The target is a DUF6508 domain-containing protein from Nitriliruptor: MSETIAGNTGYLGYTGGWAPVCALIEPLERDEPDAIQRLLREAHRSGLVTSFDWPTWMTGRGRELSGHPEQIAGATLEECRRLLVAHVRRDRFVTGHLRAMIDGGEVPTILRRAAELTGNA

The starting binder is an antibody Fv: VH: EVQLVESGGGLVQPGGSLRLSCAASGFDIEFRNVHWVRQAPGQGLEWVAYIYGLDGDTSYADSVKGRFTISADTSKNTAYLQMNSLRAEDTAVYYCARVDSEAVSWDSTISFAYWGQGTLVTVSS VL: DIQMTQSPSSLSASVGDRVTITCRASQSISNDLAWYQQKPGKAPKLLIYSTSSLESGVPSRFSGSRSGTDFTLTISSLQPEDFATYYCQQGYIKKIRFTFGQGTKVEIK

Folding the sequences together gives this model.
Amino acid sequence: MSETIAGNTGYLGYTGGWAPVCALIEPLERDEPDAIQRLLREAHRSGLVTSFDWPTWMTGRGRELSGHPEQIAGATLEECRRLLVAHVRRDRFVTGHLRAMIDGGEVPTILRRAAELTGNA
Amino acid sequence: EVQLVESGGGLVQPGGSLRLSCAASGFDIEFRNVHWVRQAPGQGLEWVAYIYGLDGDTSYADSVKGRFTISADTSKNTAYLQMNSLRAEDTAVYYCARVDSEAVSWDSTISFAYWGQGTLVTVSS
Amino acid sequence: DIQMTQSPSSLSASVGDRVTITCRASQSISNDLAWYQQKPGKAPKLLIYSTSSLESGVPSRFSGSRSGTDFTLTISSLQPEDFATYYCQQGYIKKIRFTFGQGTKVEIK
Repeated sequence: MSETIAGNTGYLGYTGGWAPVCALIEPLERDEPDAIQRLLREAHRSGLVTSFDWPTWMTGRGRELSGHPEQIAGATLEECRRLLVAHVRRDRFVTGHLRAMIDGGEVPTILRRAAELTGNA
Repeated sequence: EVQLVESGGGLVQPGGSLRLSCAASGFDIEFRNVHWVRQAPGQGLEWVAYIYGLDGDTSYADSVKGRFTISADTSKNTAYLQMNSLRAEDTAVYYCARVDSEAVSWDSTISFAYWGQGTLVTVSS
Repeated sequence: DIQMTQSPSSLSASVGDRVTITCRASQSISNDLAWYQQKPGKAPKLLIYSTSSLESGVPSRFSGSRSGTDFTLTISSLQPEDFATYYCQQGYIKKIRFTFGQGTKVEIK
């Protein structure tokens, strides 16, 4: 895969799904009026939000990551995706969840780690 | 302010169908779950279903699965509950509801802070 | 599924009485319990979320507490407007199931 990719197109086909989401870090931290709605739309549009048993995952590996920025800093890309998805899905049930996870730094930490892993830093 | 207004209730025979509507205002159903909760006459509350407007994700109580379908039209800010193969035990006041609790941690409680006034569905011969 | 068992099913009390309603979960639900008040012909009204957090606009005579899987709603001094049916509800997101207790009817003598 990577051997035939030079420049922008093939690399963007896999890692480009994170690019529009990671671009939202500063808008989210600045609390721009529609930043959370843009995060939700971009995460769904990019195909990052997929079905999995996120409540169970959050009792195991997700629990080791959530609230532990040093653990998130060493997370894999799939772990970043799952943790982001768990927060996105919980926000559907708990008003203000994403705002709280942004204000507490967790969502920006997830996105910065994903940006590092995908070359979007 | 958040408001939820149900409509579409009425009298229907067993085996019949009915569609309920939940018109929302004060929030965008694209970004929040809308739930249906029902209450049979003289009985307690029973959660029925939810939908998330952005991606159409749904869940159903076992008592209605396969017979009821929840949907949303985000352009009208309205959710719907299509009820097919109705039974006498589906007789209830149907409420639409939205969860809202102040999120202070990952494990905050899911609770229904906003309710409509309900619409009565009677399934009777 | 998590079963929520309320007791008593009904009670009668006088204005000024302290009233206690209990709800037991069939398994641990942490603090993920809410209490609702419902008056005849009206939608339920959220009183308490997360076991003990009072919803905005709810009088301070209402309080909630927990011991293990036993949850308690307390009305410290019953008022005439408090006659209603009260429901507990588990909101334990880890199961993505929402169940209510069967209700407790509080009647004013």

Binder residues are labelled HC (heavy chain) or LC (light chain), and unlabelled residues belong to the target. Numbering runs sequentially along each chain, without an antibody scheme. All structures and binding effects here are computed, not measured.

The site is mostly helical. Gln37, Leu40, Arg41 and His44 face CDR-H1 and CDR-H2. An arginine-rich stretch from Arg89 to Thr95, which includes Phe93, meets all the heavy-chain CDRs, while Trp54 and its neighbours lie against CDR-H3 and CDR-L3. Each step mutates the baseline, meaning the best design so far.

## Step 1: HC Leu54Ala

HC Leu54, in CDR-H2, rests against Leu40 and His44. For the alanine variant, predicted binding deteriorates sharply, and the baseline stays. The variant cannot be placed reliably on the target, so its contacts are unknown. Alanine is probably too short to cover this patch.

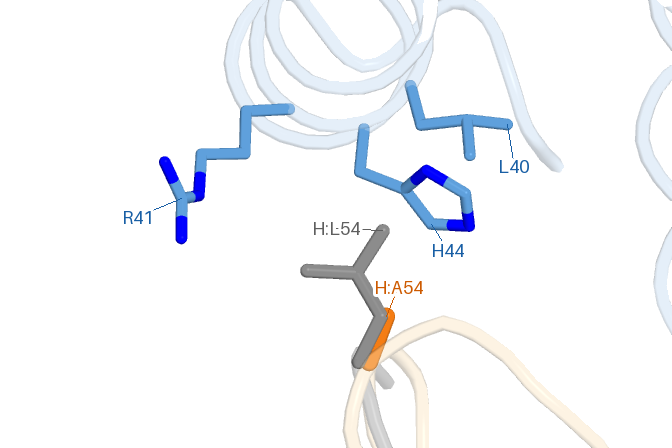
HC Leu54Ala is overlaid on the earlier pose near Leu40, Arg41 and His44, with the old side chain gray, the new one orange and target residues blue. In every panel, a dashed line is a polar contact in that particular model; the text counts only contacts that most of the models share.

## Step 2: HC His35Trp

HC His35, in CDR-H1, only grazes Phe93. With tryptophan, modelled binding holds about steady, so histidine stays. The larger ring packs against Phe93, but HC Asn33 loses its own contact there and its backbone hydrogen bond with Arg92. Gain and loss may cancel.

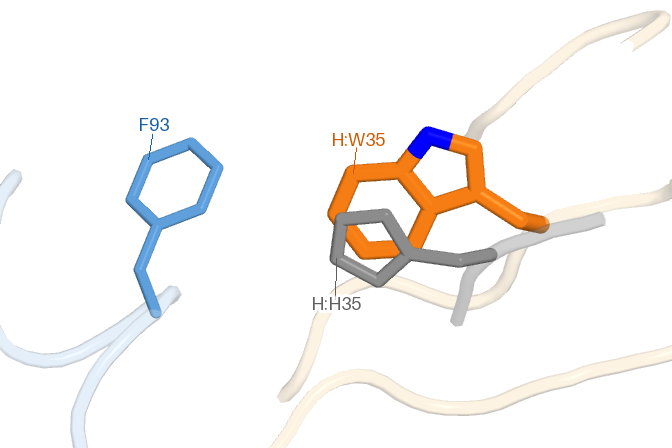
HC His35Trp is shown beside Phe93.

## Step 3: HC Val99Tyr/Asp100His/Glu102Asp

In CDR-H3, HC Val99 lies against Phe93, HC Asp100 hydrogen-bonds to Thr95, and HC Glu102 has no lasting contact. The modelled interface after these mutations is plausibly less stable, and they are dropped.

The tyrosine still meets Phe93, but neither the histidine nor the new aspartate engages the target, and hydrogen bonds rearrange elsewhere. Losing the Thr95 bond may matter, though its effect is not isolated.

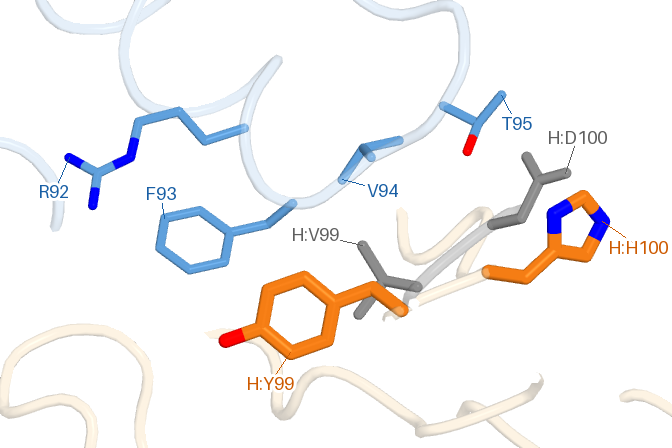
HC Val99Tyr/Asp100His is shown with Arg92, Phe93, Val94 and Thr95.

## Step 4: HC Phe31Val

HC Phe31, in CDR-H1, covers Gln37 and Leu40. Binding of the target after the swap to valine is predicted to deteriorate, so phenylalanine stays. Valine reaches the same residues but presumably buries less surface. HC Asn33 also leaves Phe93, and new contacts elsewhere with Gln37 and Val94 apparently do not compensate.

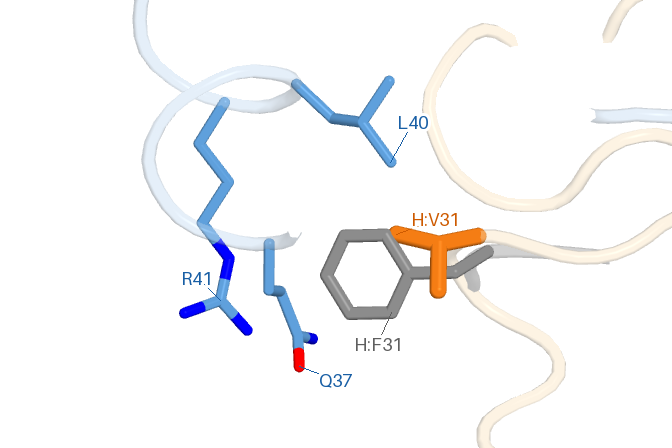
HC Phe31Val is shown against Gln37, Leu40 and Arg41.

## Step 5: HC Tyr52Met/Ser101Tyr/Ser108Phe

HC Tyr52, in CDR-H2, leans on Arg92. In CDR-H3, HC Ser101 brushes Val94 and Thr95, and the HC Ser108 backbone hydrogen-bonds to Arg90. The combined change seems to hurt predicted binding and is not kept.

Methionine still meets Arg92, the new tyrosine makes only glancing contact, and phenylalanine packs against Arg90, Phe93 and Val94. The backbone bonds from HC position 108 to Arg90 and HC Asn33 to Arg92 disappear, perhaps outweighing the added packing.

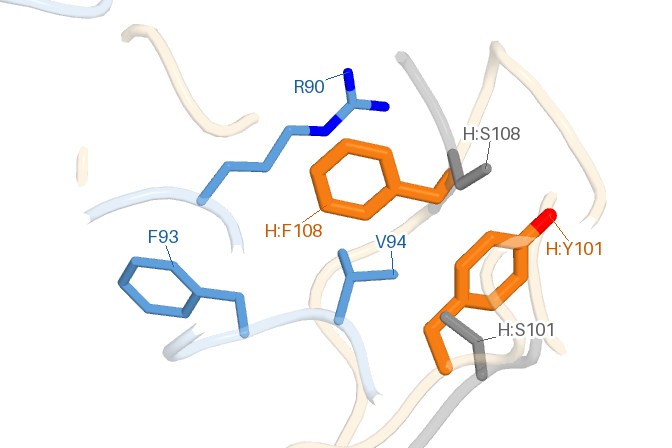
HC Ser101Tyr/Ser108Phe is shown with Arg90, Phe93 and Val94.

## Step 6: HC Arg32Gln

HC Arg32, in CDR-H1, forms a salt bridge with Asp91. Glutamine seems to enhance predicted affinity, and this variant becomes the baseline.

The bridge is gone, and glutamine only skims Thr95. Next door, HC Asn33 gains a hydrogen bond to the Arg92 backbone while giving up its Phe93 packing. One reading is that a positive charge near Arg89, Arg90 and Arg92 costs more than the salt bridge returns.

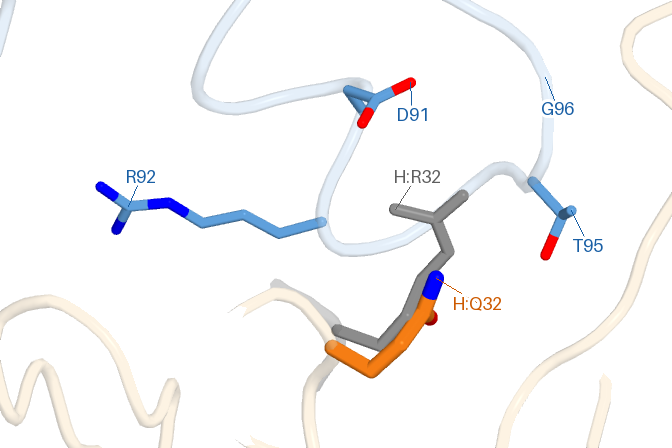
HC Arg32Gln is shown near Asp91, Arg92 and Thr95.

## Step 7: HC Tyr52Arg/Asp55Asn/Val99Tyr

HC Tyr52 contacts Arg92, HC Asp55 in CDR-H2 touches His44 and pairs with Arg92, and HC Val99 meets Phe93. For this variant, computed binding deteriorates severely, leaving the baseline unchanged.

No dependable bound structure emerges. Adding a positive charge and removing a negative one beside Arg92 is a likely problem, though the bulky tyrosine at HC position 99 could contribute.

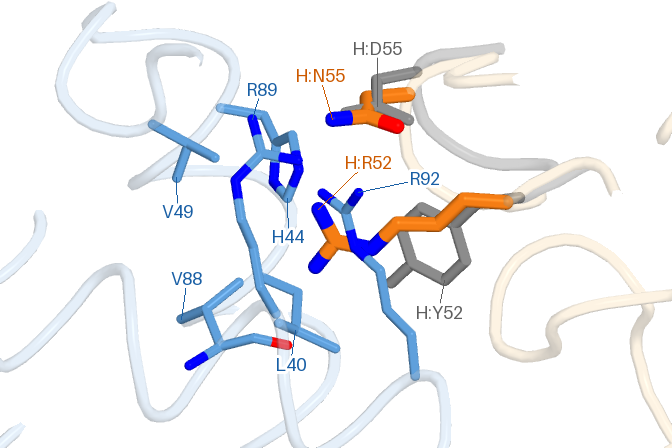
HC Tyr52Arg/Asp55Asn is overlaid on the earlier pose near His44, Arg89 and Arg92.

## Step 8: HC Val99Thr

HC Val99 offers Phe93 a small nonpolar surface. With the similarly shaped threonine, predicted binding holds roughly steady, and valine stays. Threonine keeps the packing and hydrogen-bonds to the Phe93 backbone, while other contacts come and go. The bond may only repay the cost of burying a hydroxyl.

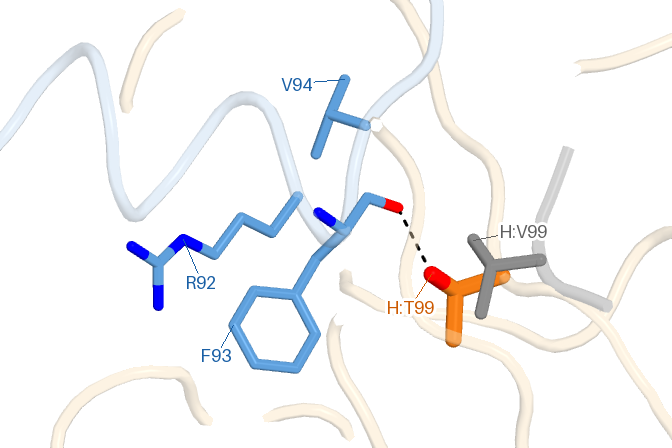
HC Val99Thr is shown with Arg92, Phe93 and Val94.

## Step 9: LC Phe98Val

LC Phe98, in CDR-L3, also packs against Phe93. The modelled interface with valine is plausibly as stable as before, and the baseline stands. Valine loses touch with the target, but the binder shifts and CDR-H3 gains hydrogen bonds to Phe93 and Thr95, which may offset the missing ring.

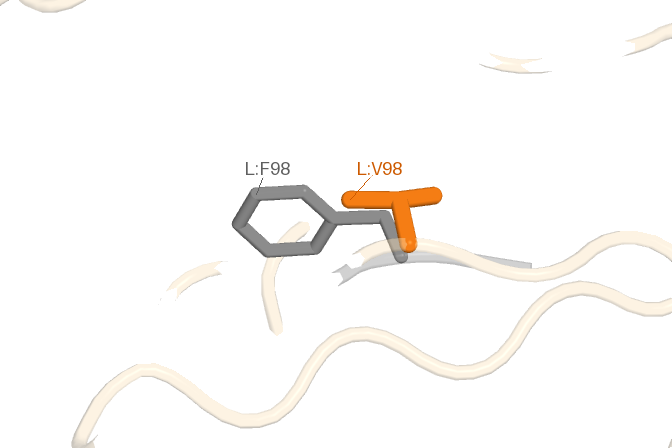
LC Phe98Val is shown with the old binder overlaid on the new pose and no target residue close enough to draw.

## Step 10: HC Asp57Glu

HC Asp57, in CDR-H2, forms salt bridges with Arg89 and Arg92. Binding of the target after the change to glutamate is predicted to improve, and the mutation joins the baseline.

The same bridges persist, so the extra reach may let the loop settle better. HC Tyr52 now touches His44, HC Leu54 reaches Arg41, and HC Arg98 bonds to Thr95, although HC Asn33 and HC Tyr50 lose contacts.

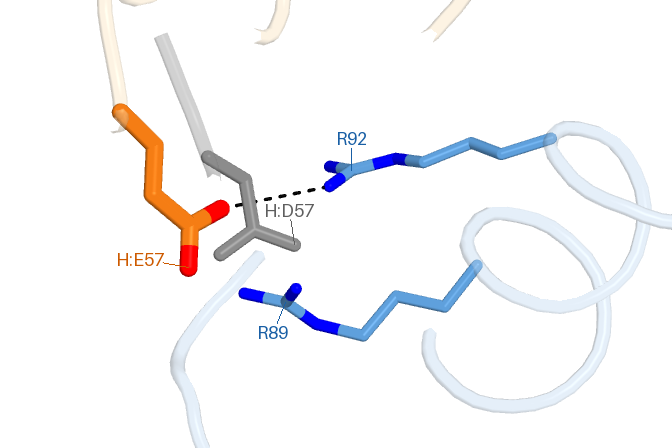
HC Asp57Glu is shown facing Arg89 and Arg92.

## Step 11: HC Glu102Arg/Val104Pro and LC Ile93Met

In CDR-H3, HC Glu102 has no stable target partner and HC Val104 just brushes Arg90. LC Ile93, in CDR-L3, sits against Trp54, Pro55 and Phe93. The change seems to help predicted binding, and all three mutations are carried forward.

Arginine and proline touch the target no more than their predecessors. Methionine keeps Trp54 and Phe93 but not Pro55, and LC Ile96 gains contact with Phe93. Proline might stiffen the loop, or flexible methionine might fit the rings better, but the contacts do not settle it.

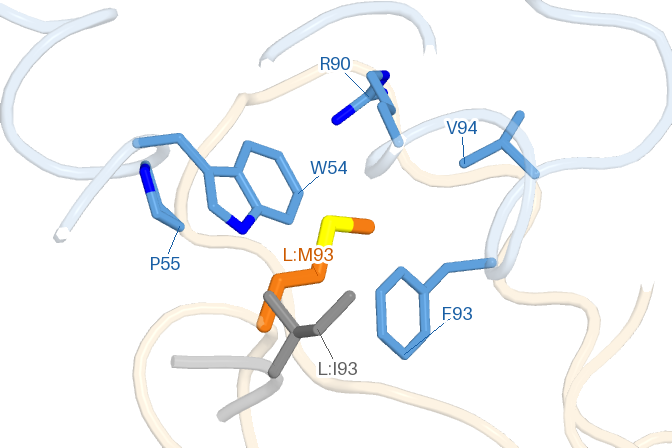
LC Ile93Met is shown near Trp54, Pro55 and Phe93, with the old binder overlaid on the new pose.

## Step 12: HC Leu54Ile

HC Leu54 now nestles against Leu40, Arg41 and His44. Isoleucine seems to diminish computed affinity, so leucine stays. It touches the same residues, leaving the loss unexplained by contacts. Together with the alanine result, this suggests that both size and branching matter here.

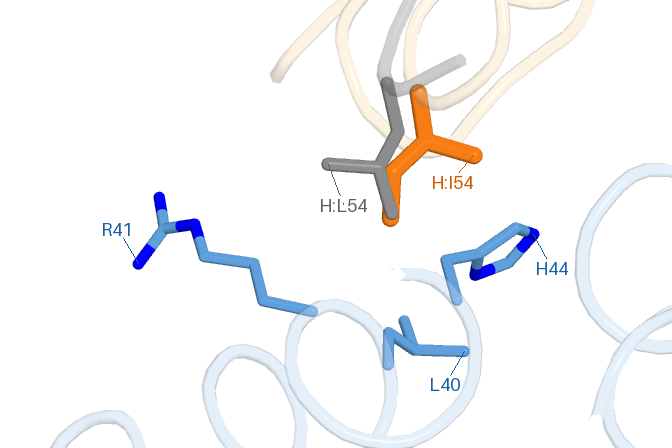
HC Leu54Ile is shown against Leu40, Arg41 and His44.

## Step 13: HC Asn33Gly/Tyr52Leu/Ser105Ala

HC Asn33, in CDR-H1, now only grazes Arg92 and Phe93. HC Tyr52 lies on Arg92, and the backbone of HC Ser105, in CDR-H3, bonds to Arg90. For this variant, binding is expected to deteriorate, and it is set aside.

Glycine still brushes Arg92, leucine packs against it, and alanine keeps the backbone bond. HC Glu57 loses its bridge to Arg89 as HC Asp55 gains one to Arg92. A looser CDR-H1 or the loss of an aromatic face against arginine could be responsible.

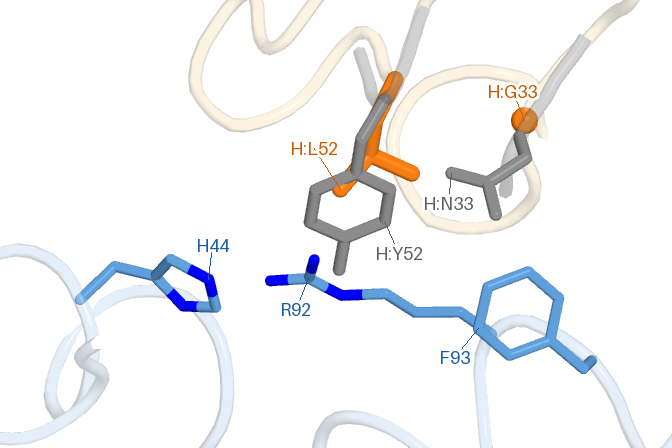
HC Asn33Gly/Tyr52Leu is shown with His44, Arg92 and Phe93.

## Step 14: HC Val99Thr

HC Val99 still packs against Phe93, but the baseline has changed since step 8. With threonine this time, predicted binding weakens, and valine remains.

Threonine again bonds to the Phe93 backbone but now loses the packing, and contacts elsewhere with Arg41, Arg90 and Asp53 slip. The hydroxyl may be tolerable only while the surrounding packing survives.

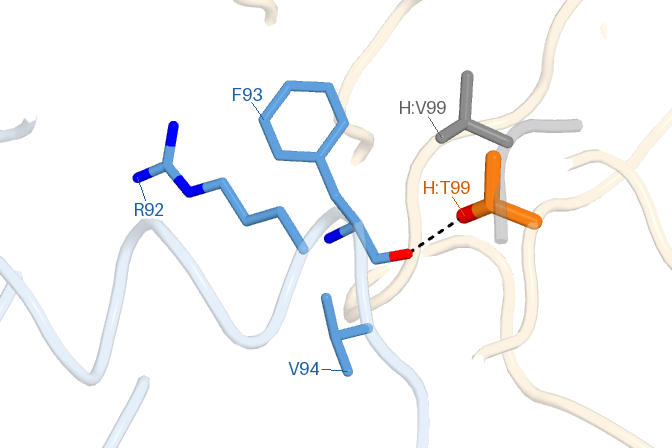
HC Val99Thr is shown beside Arg92, Phe93 and Val94.

## Step 15: HC Asn33Arg

HC Asn33 makes only light contact with Arg92 and Phe93. The modelled interface with arginine is plausibly far less stable, and the baseline is retained. No trustworthy pose is available to inspect. A long cation probably crowds this spot and repels Arg92, so light contact need not mean spare room.

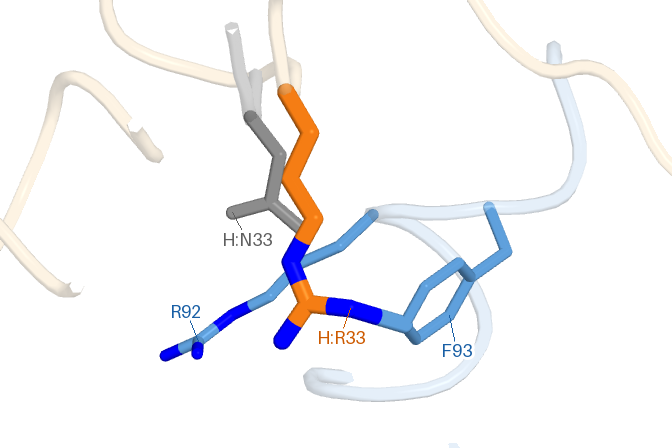
HC Asn33Arg is shown near Arg92 and Phe93.

## Step 16: HC Arg98Asn/Ala103Asp/Trp106Asn

In CDR-H3, HC Arg98 hydrogen-bonds to Thr95, and the HC Ala103 backbone to Arg90. HC Trp106 lodges among Trp54, Met58, Ala86, His87, Arg90 and His97. Binding of the target after these mutations is computed to deteriorate, and they are discarded.

None of the new residues holds a contact, the binder shifts, and HC Ser105 loses its bond to Arg90. Removing the tryptophan is the likeliest cause, though it is not tested alone.

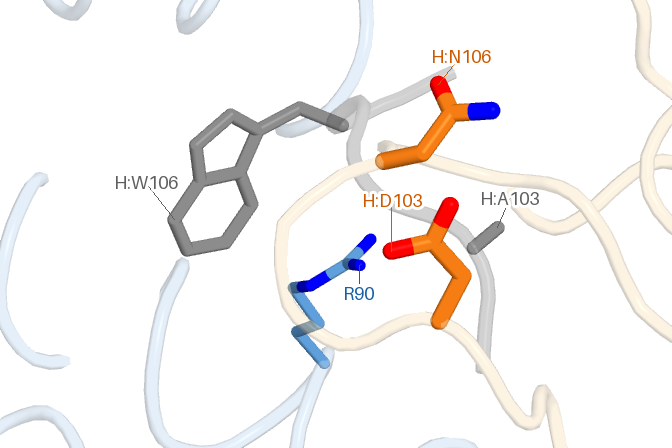
HC Ala103Asp/Trp106Asn is shown near Arg90, with the old binder overlaid on the new pose.

## What this target wants

The best design comes from step 11 and is predicted to bind far better than the start, with a confidently modelled interface. It carries HC Arg32Gln/Asp57Glu/Glu102Arg/Val104Pro and LC Ile93Met.

Its sequence is: VH: EVQLVESGGGLVQPGGSLRLSCAASGFDIEFQNVHWVRQAPGQGLEWVAYIYGLDGETSYADSVKGRFTISADTSKNTAYLQMNSLRAEDTAVYYCARVDSRAPSWDSTISFAYWGQGTLVTVSS VL: DIQMTQSPSSLSASVGDRVTITCRASQSISNDLAWYQQKPGKAPKLLIYSTSSLESGVPSRFSGSRSGTDFTLTISSLQPEDFATYYCQQGYMKKIRFTFGQGTKVEIK

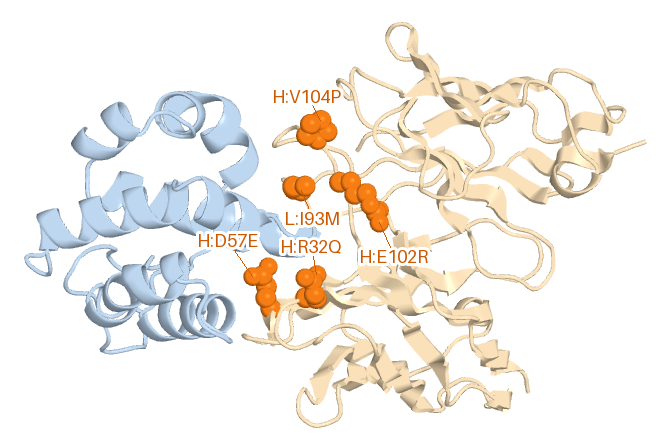
The final complex is shown with the target pale blue, the binder pale orange and side chains that differ from the start as orange spheres.

Around Arg89 and Arg92, the predictions favor acidic or neutral partners: glutamate over aspartate at HC 57, and glutamine over arginine at HC 32. They argue against arginine at HC 33 and, less directly, at HC 52. The caution is local, since the best design carries HC Arg102, which has no steady target contact.

On the Leu40 helix, they favor well-fitted hydrophobic side chains, namely phenylalanine at HC 31 and leucine at HC 54, with HC Glu30 pairing with Arg41 alongside. Phe93 is best served by nonpolar neighbours: HC Val99, HC Ile110, LC Met93 and LC Ile96.

The predictions also support keeping HC Trp106 in its pocket, HC Tyr52 against Arg92, and the CDR-H3 hydrogen bonds to Arg90 and Thr95, although that evidence comes from combined mutations. They disfavor shrinking or reshaping the hydrophobic residues on Leu40, trading HC Val99's packing for a hydrogen bond, and adding positive charge beside Arg92.